A binder at this site on a bacterial four-helix bundle protein faced a problem of mixed chemistry. Hydrophobic side chains lay among acidic and basic ones on the helices, next to a loop at the start of the chain. Covering the greasy patches meant also accommodating the charges around them.

Target sequence: MQKFDLEDRTTEFAKRVIRLCKAVPKNSMNNRLIGQVVGSAGSVGANYREANDSLGKKDFVHRLKISRKESKEAIHWLELIAEANPELKTRMNDLFNEAKELRNILSAIIKKVEK

Starting binder, a nanobody: EVQLLESGGGLVQAGDSLRLSCAASGRAAQAGATGWFRQAPGKEREFVAAINNIRGSTYYADSVKGRFTISRDNAKNTVYLQMNSLKPEDTAIYYCAAGYIAKYTTYSDPEVYNYWGQGTQVTVSS

The two are predicted to dock like this:
């Protein structure tokens, strides 16, 4: 139906995280978790875009590793949101899978470029 | 769930033509590039051709340049490989792949393709 490049795909991931967070119950624990996951989800795409503006291979790989780190952190925060809000867990499955796919895509690019 | 489905393989004679199709669905349909790879028995998987799904630019292995043409139908999410002047050495399982080609990477690198079809057999007899 529609085509995404990786920049667009990372943005869509962050938008889906924001939509999930709107559905998370408001309390002091969840509010902290929401802040963390929105930050890491947004940083995946931000750092990938910075990598595309890199000044050479080393700079590019450095930025991609930060993007991948942010995707791993997003997975962590999603796991904590699911633990704190078990009723949302099934709804979150596709979002978990997308975060893991982004991590894996970024890992493949890093591996190739480092070699 | 199959996200890339190859079709169009078969048994042909040297000099014949075949057209392979790769139908994409799900997340594979959103990928930035589509490529064809092939693997003959006992050999490593090798790059054949690729197309940038956004800009339409095409890339070919030297062994197939001038004989094979890759093209795309955006409405159908389908990429085609037109194979002309087939040779016995073209005999292989042909795999469709989809992925994201990033800065400092090439279309010929199978490691940057994240989705793979099951393959379709092409056999060229002499």
């Amino acid at each position: 139906m529609q085509k995404f490049d990786l920049e667009d795909r990372t943005t869509e991931f962050a938008k889906r995280v924001i939509r999930l967070c709107k559905a998370v119950p408001k309390n002091s624990m969840n509010n902290r978790l929401i802040g963390q996951v929105v930050g890491s989800a947004g940083s995946v795409g931000a750092n990938y875009r910075e990598a595309n503006d890199s000044l050479g291979k080393k700079d590019f790989v450095h930025r991609l590793k930060i993007s991948r780190k942010e995707s791993k952190e997003a997975i962590h925060w999603l796991e904590l949101i699911a633990e704190a809000n078990p009723e949302l867990k099934t709804r979150m499955n596709d979002l978990f899978n997308e975060a893991k796919e982004l991590r894996n895509i970024l890992s493949a690019i890093i591996k190739k470029v480092e070699k | 769930e199959v996200q890339l489905l190859e079709s169009g393989g078969g048994l042909v004679q040297a000099g014949d033509s075949l057209r392979l199709s790769c139908a994409a669905s799900g997340r594979a349909a959103q990928a930035g590039a589509t490529g064809w790879f092939r693997q003959a028995p006992g050999k490593e998987r090798e790059f054949v051709a690729a197309i940038n799904n956004i800009r339409g630019s095409t890339y070919y292995a030297d062994s197939v340049k001038g004989r094979f043409t890759i093209s795309r139908d955006n409405a159908k999410n389908t990429v085609y490989l037109q194979m002309n002047s087939l040779k016995p050495e073209d005999t292989a399982i042909y795999y469709c792949a989809a992925g994201y080609i990033a800065k400092y990477t090439t279309y010929s690198d199978p490691e940057v393709y994240n989705y793979w079809g099951q393959g379709t057999q092409v056999t060229v007899s002499s």

Residues are numbered sequentially along each chain, without an antibody numbering scheme. All structures and outcomes were computed, and none was confirmed by experiment. Each variant was compared with the parent sequence, the best design up to that point.

## Variant 1: positions 32, 100 and 114

The first replacements were Gly32→Asn in the binder's CDR1 loop, with Tyr100→Thr and Asn114→Glu in CDR3. Gly32 had grazed target Phe4, and Asn114 had rested on target Ile105. Tyr100 had packed against target Asp5, Leu6, Arg9 and Ile105, also hydrogen-bonding to Arg9.

With these replacements, the binder was predicted to rank far below the parent sequence. No reliable pose emerged. Losing the well-connected ring was a plausible cause, but the three effects could not be separated.

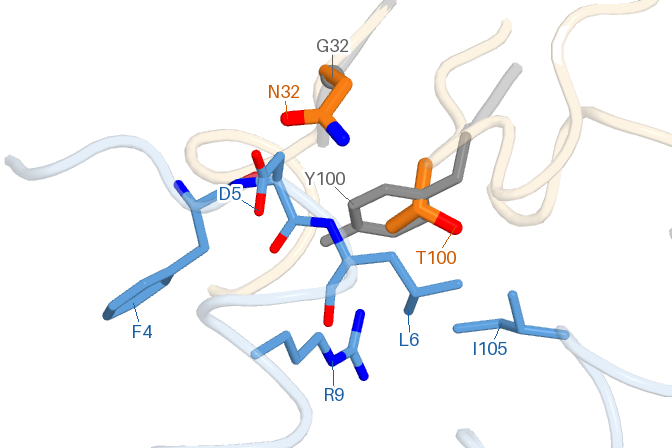
Tyr100→Thr and Gly32→Asn are overlaid on the parent's pose near target Phe4, Arg9 and Ile105, with old side chains gray, new ones orange and target residues blue. Only one of the repeated predictions is pictured each time, with dashes for its possible hydrogen bonds; only those that persist from model to model count as bonds in the text.

## Variant 2: position 115

One change was made in CDR3, Tyr115→Lys. The tyrosine had hydrogen-bonded to target Arg9 and Glu101.

The predicted outcome for binding was a steep decline, with no dependable pose. A tyrosine hydroxyl can both donate and accept hydrogen bonds, which probably suited this oppositely charged pair. Lysine could complement the glutamate but would repel the arginine.

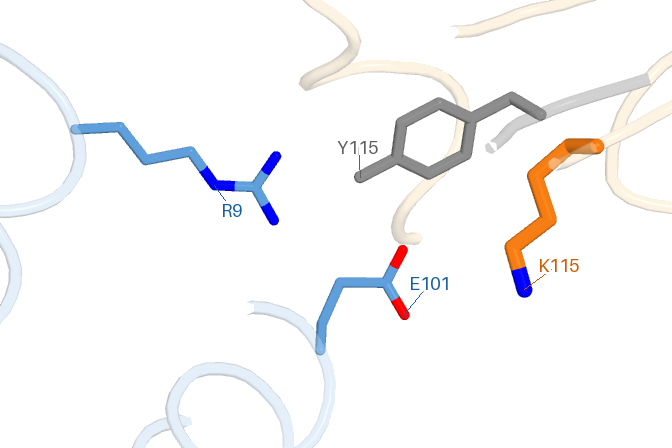
Tyr115→Lys is shown with target Arg9 and Glu101.

## Variant 3: positions 27, 29 and 114

This variant combined Arg27→His and Ala29→His in CDR1 with Asn114→Lys. Arg27 had formed salt bridges with target Asp94 and Glu98 and leaned on Glu101, close to the like charges of Arg9 and Arg16. Ala29 had no consistent partner, while Asn114 touched target Ile105.

The computed consequence was greatly weakened binding. The binder could not be placed with confidence, and no single replacement could be blamed.

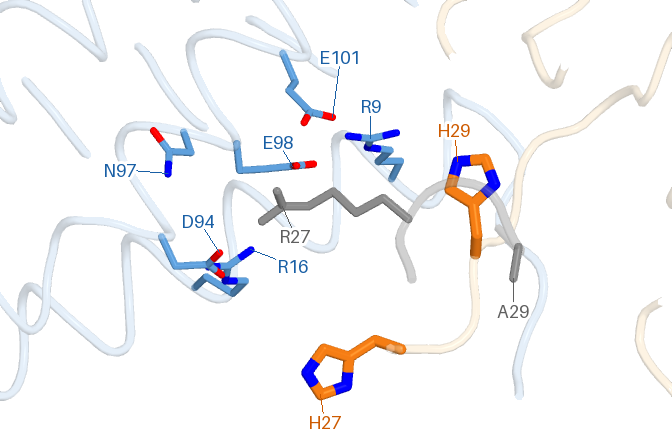
Arg27→His and Ala29→His are overlaid on the parent's pose near target Arg9, Asp94, Glu98 and Glu101.

## Variant 4: positions 30, 53 and 103

Each binding loop received one replacement: Gln30→Ser, Asn53→Gln and Lys103→Arg. Gln30 had packed against target Phe4, and Asn53 had brushed target Lys3. Lys103 had lain on target Phe60 and hydrogen-bonded to the backbone of Asn52 and Ser54.

With this trio, the binder likely ranked above the parent sequence, and all three were carried forward. Ser30 made a backbone-to-backbone hydrogen bond with target Phe4, and Gln53 packed against Lys3. Arg103 kept the lysine's contacts, adding packing on target Asn52 and another hydrogen bond to Ser54. Binder Ala29 also gained a hydrogen bond to target Lys3, as did binder Tyr104 to the backbone of target Lys57. The richer polar network probably helped, though the credit belonged to the set.

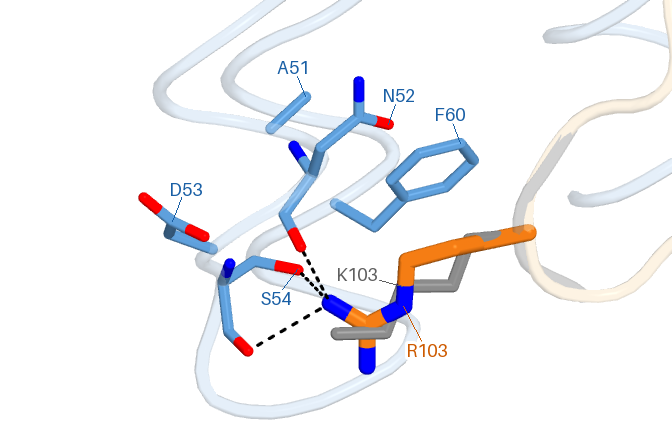
Lys103→Arg is shown with target Asn52, Ser54 and Phe60.

## Variant 5: position 114

The next change was Asn114→Phe, at the small polar residue resting on target Ile105.

The modelled outcome was a decline in binding. The phenylalanine touched both Ile105 and Ala108 on the target, so wider hydrophobic contact brought no benefit. The contacts alone did not explain the loss.

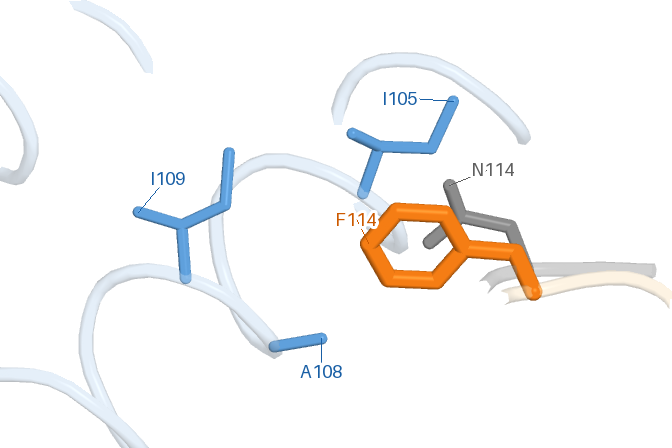
Asn114→Phe is shown with target Ile105, Ala108 and Ile109.

## Variant 6: position 110

Pro110→Glu replaced a CDR3 residue that had no lasting contact with the target.

The predicted consequence was strengthened binding, and the variant became the parent sequence. Glu110 had no steady partner either, so any explanation was indirect. Removing proline might have relaxed the loop, or the negative charge might have suited lysines on the target.

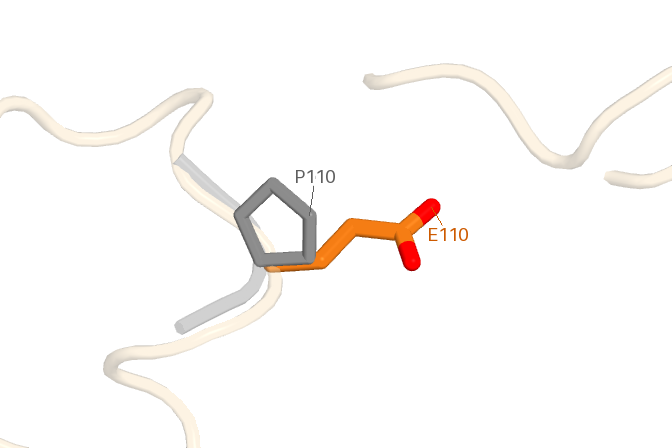
Pro110→Glu is shown with no target residue close enough to draw.

## Variant 7: position 100

Tyr100→Leu exchanged the ring that spanned target Asp5, Leu6, Arg9 and Ile105 for a branched hydrocarbon.

With leucine, the binder was expected to rank far below the parent sequence, and it had no credible pose. Hydrophobicity alone was apparently insufficient. The site probably needed tyrosine's broad ring, its hydrogen bond to Arg9, or both.

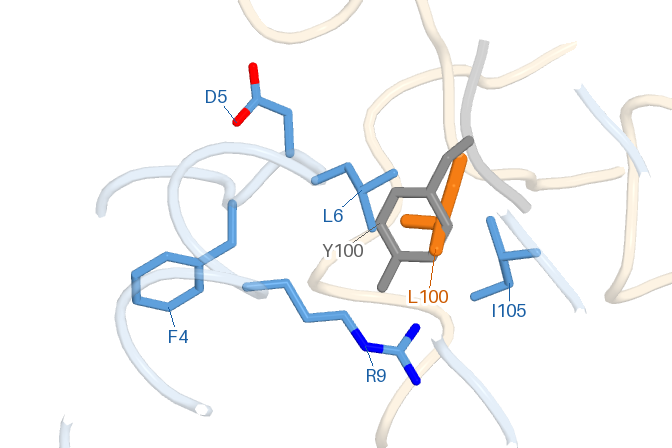
Tyr100→Leu is shown with target Asp5, Leu6, Arg9 and Ile105.

## Variant 8: positions 29, 103 and 104

Three changes were made: Ala29→Ser, Arg103→Thr and Tyr104→Leu. Ala29 had touched target Met1 and bonded through its backbone to Lys3. Arg103 had reached the backbone of target Ala51, Asn52 and Ser54, and shared target Phe60 with Tyr104. That tyrosine had also covered target Gly56, Lys57 and Val113.

The computed outcome was a sharp decline in binding, without a trustworthy pose. Shortening two neighboring CDR3 side chains may have dismantled their hold, although neither was tested alone.

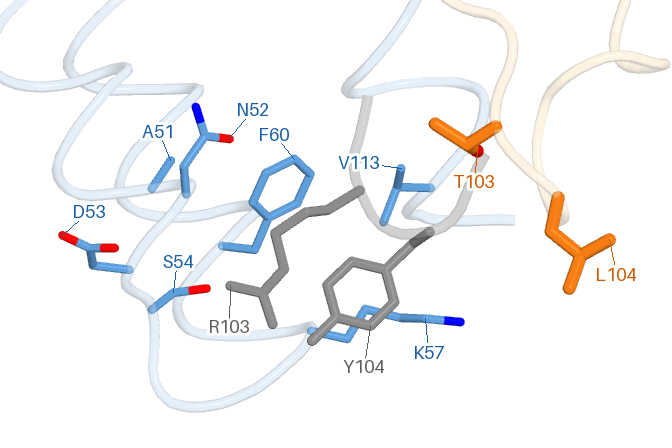
Arg103→Thr and Tyr104→Leu are overlaid on the parent's pose near target Asn52, Ser54, Lys57, Phe60 and Val113.

## Variant 9: positions 30, 53 and 113

Ser30→Arg and Gln53→Leu came together with Tyr113→Arg in CDR3. Ser30 had paired its backbone with that of target Phe4, Gln53 had lain against target Lys3, and Tyr113 had no regular contact.

The predicted consequence was much weaker binding, and the pose became uncertain. Two added positive charges may have suited this lysine- and arginine-bearing surface poorly, but the cause remained unresolved.

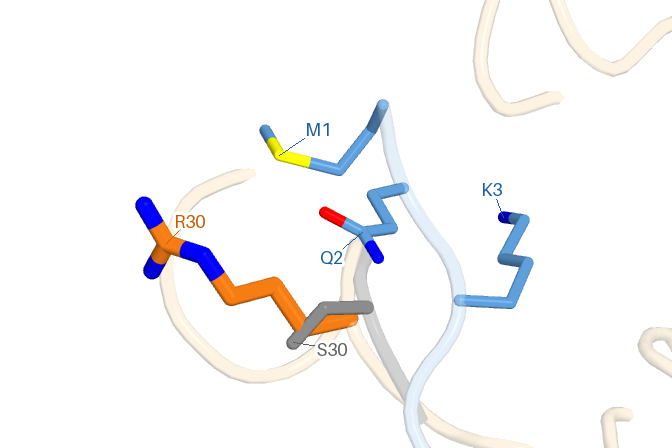
Ser30→Arg is overlaid on the parent's pose near target Met1, Gln2 and Lys3.

## Variant 10: positions 100, 111 and 114

This CDR3 variant carried Tyr100→Arg, Glu111→Gln and Asn114→Met. Tyr100 had hydrogen-bonded to target Arg9 and shared target Ile105 with Asn114. Glu111 had packed on target Lys112 and formed a salt bridge with target Lys115.

With these replacements, the binder likely ranked far below the parent sequence. No convincing pose was found. Setting arginine beside target Arg9 while removing a salt bridge looked unfavorable, although the individual costs were unknown.

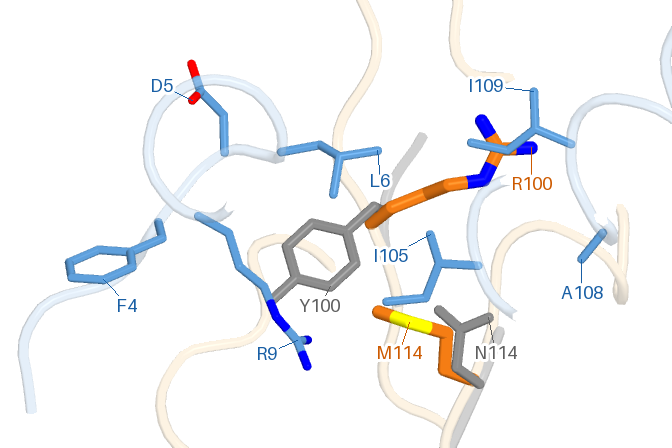
Tyr100→Arg and Asn114→Met are overlaid on the parent's pose near target Leu6, Arg9, Ile105 and Ala108.

## Variant 11: position 114

Asn114→Trp put the largest side chain where asparagine had touched only target Ile105.

The predicted outcome for binding was a decline. Tryptophan reached target Glu101, Asn104 and Ile105, but binder Arg103 lost its hydrogen bond to the backbone of target Ala51. Extra bulk here may have shifted how CDR3 sat, which would also fit the phenylalanine result.

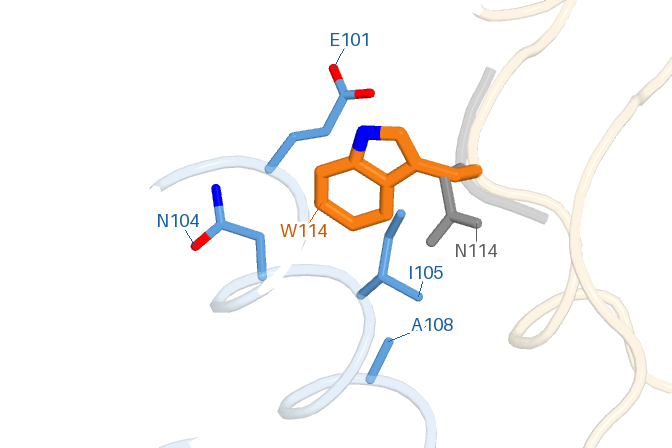
Asn114→Trp is shown with target Glu101, Asn104, Ile105 and Ala108.

## Variant 12: position 27

Arg27→Gln removed a charge that had paired with target Glu98 while sitting near target Arg9 and Arg16.

The modelled consequence was essentially preserved binding, and the parent sequence was retained. Glutamine hydrogen-bonded to Glu98 and packed against Arg9. Relief from repulsion plausibly offset the lost salt bridge.

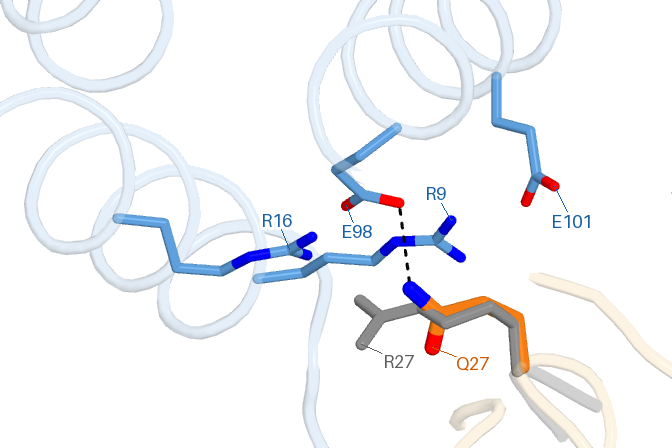
Arg27→Gln is shown with target Arg9, Arg16, Glu98 and Glu101.

## Variant 13: position 114

Asn114→Glu was now tried alone, placing an acid at the contact with target Ile105.

With glutamate, the binder was predicted to rank far below the parent sequence. Glu114 still touched Ile105 and gained a salt bridge with target Arg9, but it lay near the like-charged target Glu101. Binder Tyr115 also lost its hydrogen bond to Arg9. The new ion pair seemed to cost more in repulsion and disruption than it returned.

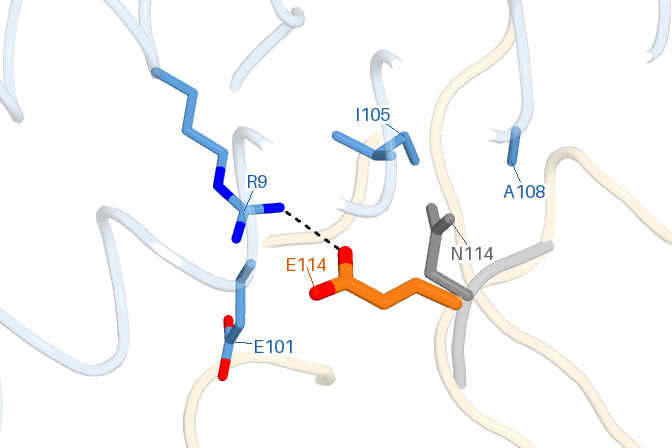
Asn114→Glu is shown with target Arg9, Glu101 and Ile105.

## Variant 14: position 53

The change Gln53→Glu charged the CDR2 side chain that packed against target Lys3.

The computed outcome was no appreciable change in binding, so glutamine stayed. Glu53 added a salt bridge to Lys3, and binder Val112 gained contact with target Ile109 and Lys112. Ion pairs often gain little over solvation by water, which may explain the tie.

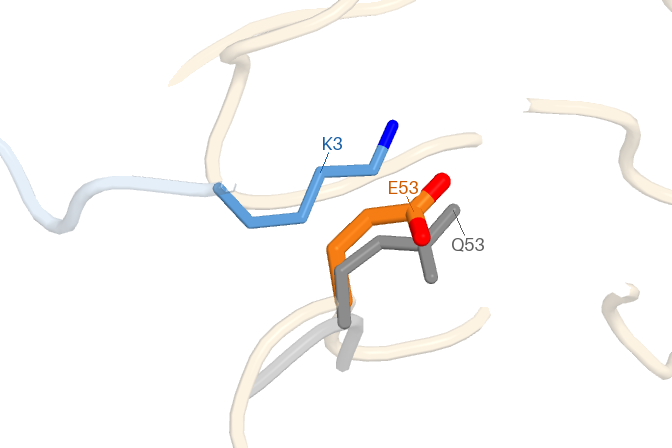
Gln53→Glu is shown with target Lys3.

## Variant 15: position 32

Gly32→Arg added a long, basic side chain where glycine had been making a backbone-to-backbone hydrogen bond with target Phe4.

The expected consequence was weakened binding. Arg32 packed on target Asp5 without a salt bridge, and the backbone bond disappeared. Binder Tyr100 stopped packing on target Arg9, while binder Val112 picked up target Ile109 and Lys112. The lost contacts probably outweighed the new ones.

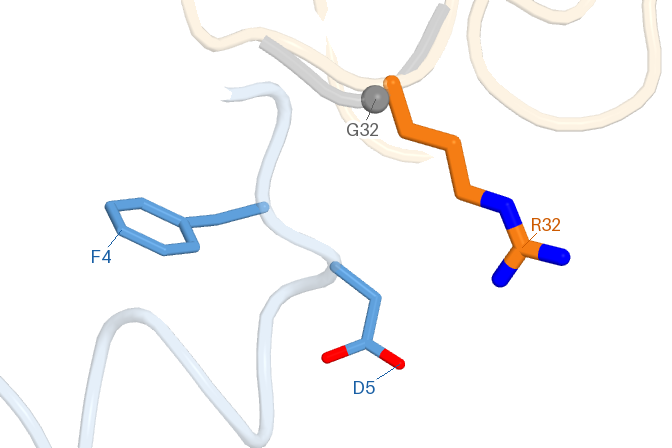
Gly32→Arg is shown with target Phe4 and Asp5.

## Variant 16: position 32

Gly32→Glu put an acidic side chain on the same backbone partner of target Phe4.

With glutamate, the binder likely ranked above the parent sequence, and the replacement was kept. Glu32 packed on target Asp5 while preserving the backbone bond, which may have been its advantage over arginine. Simple charge matching with Asp5 would have suggested the opposite order.

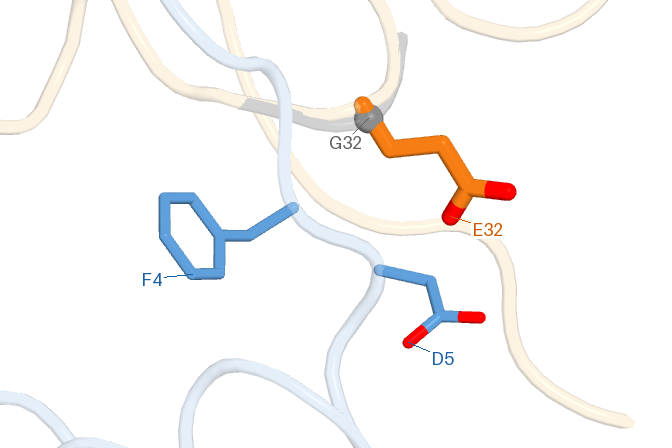
Gly32→Glu is shown with target Phe4 and Asp5.

## What the predictions favored

The best design overall was variant 16, carrying Gln30→Ser, Gly32→Glu, Asn53→Gln, Lys103→Arg and Pro110→Glu. It had a confidently modelled interface and was predicted to bind far better than the starting nanobody.

Final sequence: EVQLLESGGGLVQAGDSLRLSCAASGRAASAEATGWFRQAPGKEREFVAAINQIRGSTYYADSVKGRFTISRDNAKNTVYLQMNSLKPEDTAIYYCAAGYIARYTTYSDEEVYNYWGQGTQVTVSS

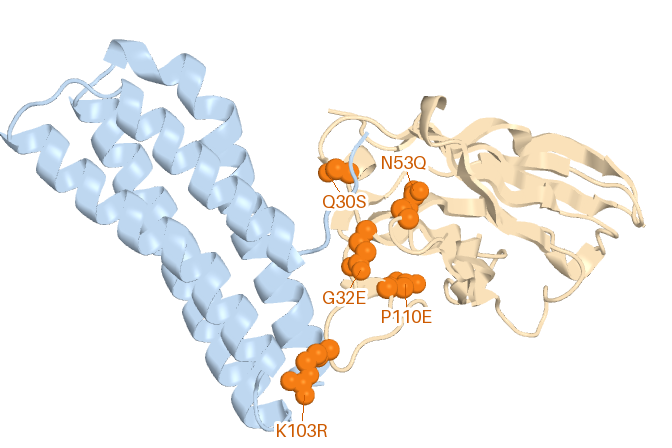
The final complex is shown with the target pale blue, the binder pale orange and the side chains that differ from the start as orange spheres.

The predictions favored tyrosines at binder positions 100 and 115, both hydrogen-bonding to target Arg9, with the first also covering Leu6 and Ile105 and the second reaching Glu101. Binder Arg103 and Tyr104 supplied a long hydrogen-bond donor and an aromatic ring around target Phe60, though these positions were only varied in combinations. Along the target's opening loop, the favored arrangement had Ser30 and Glu32 of the binder bonding through their backbones to target Phe4.

Glutamate was preferred to proline at binder position 110. Position 27 accepted arginine or glutamine, and position 53 glutamine or glutamate. The predictions argued against leucine at 100, lysine at 115, arginine at 32, and aromatic or acidic replacements for the small, neutral Asn114. Added packing or salt bridges tended not to pay when they displaced existing hydrogen bonds.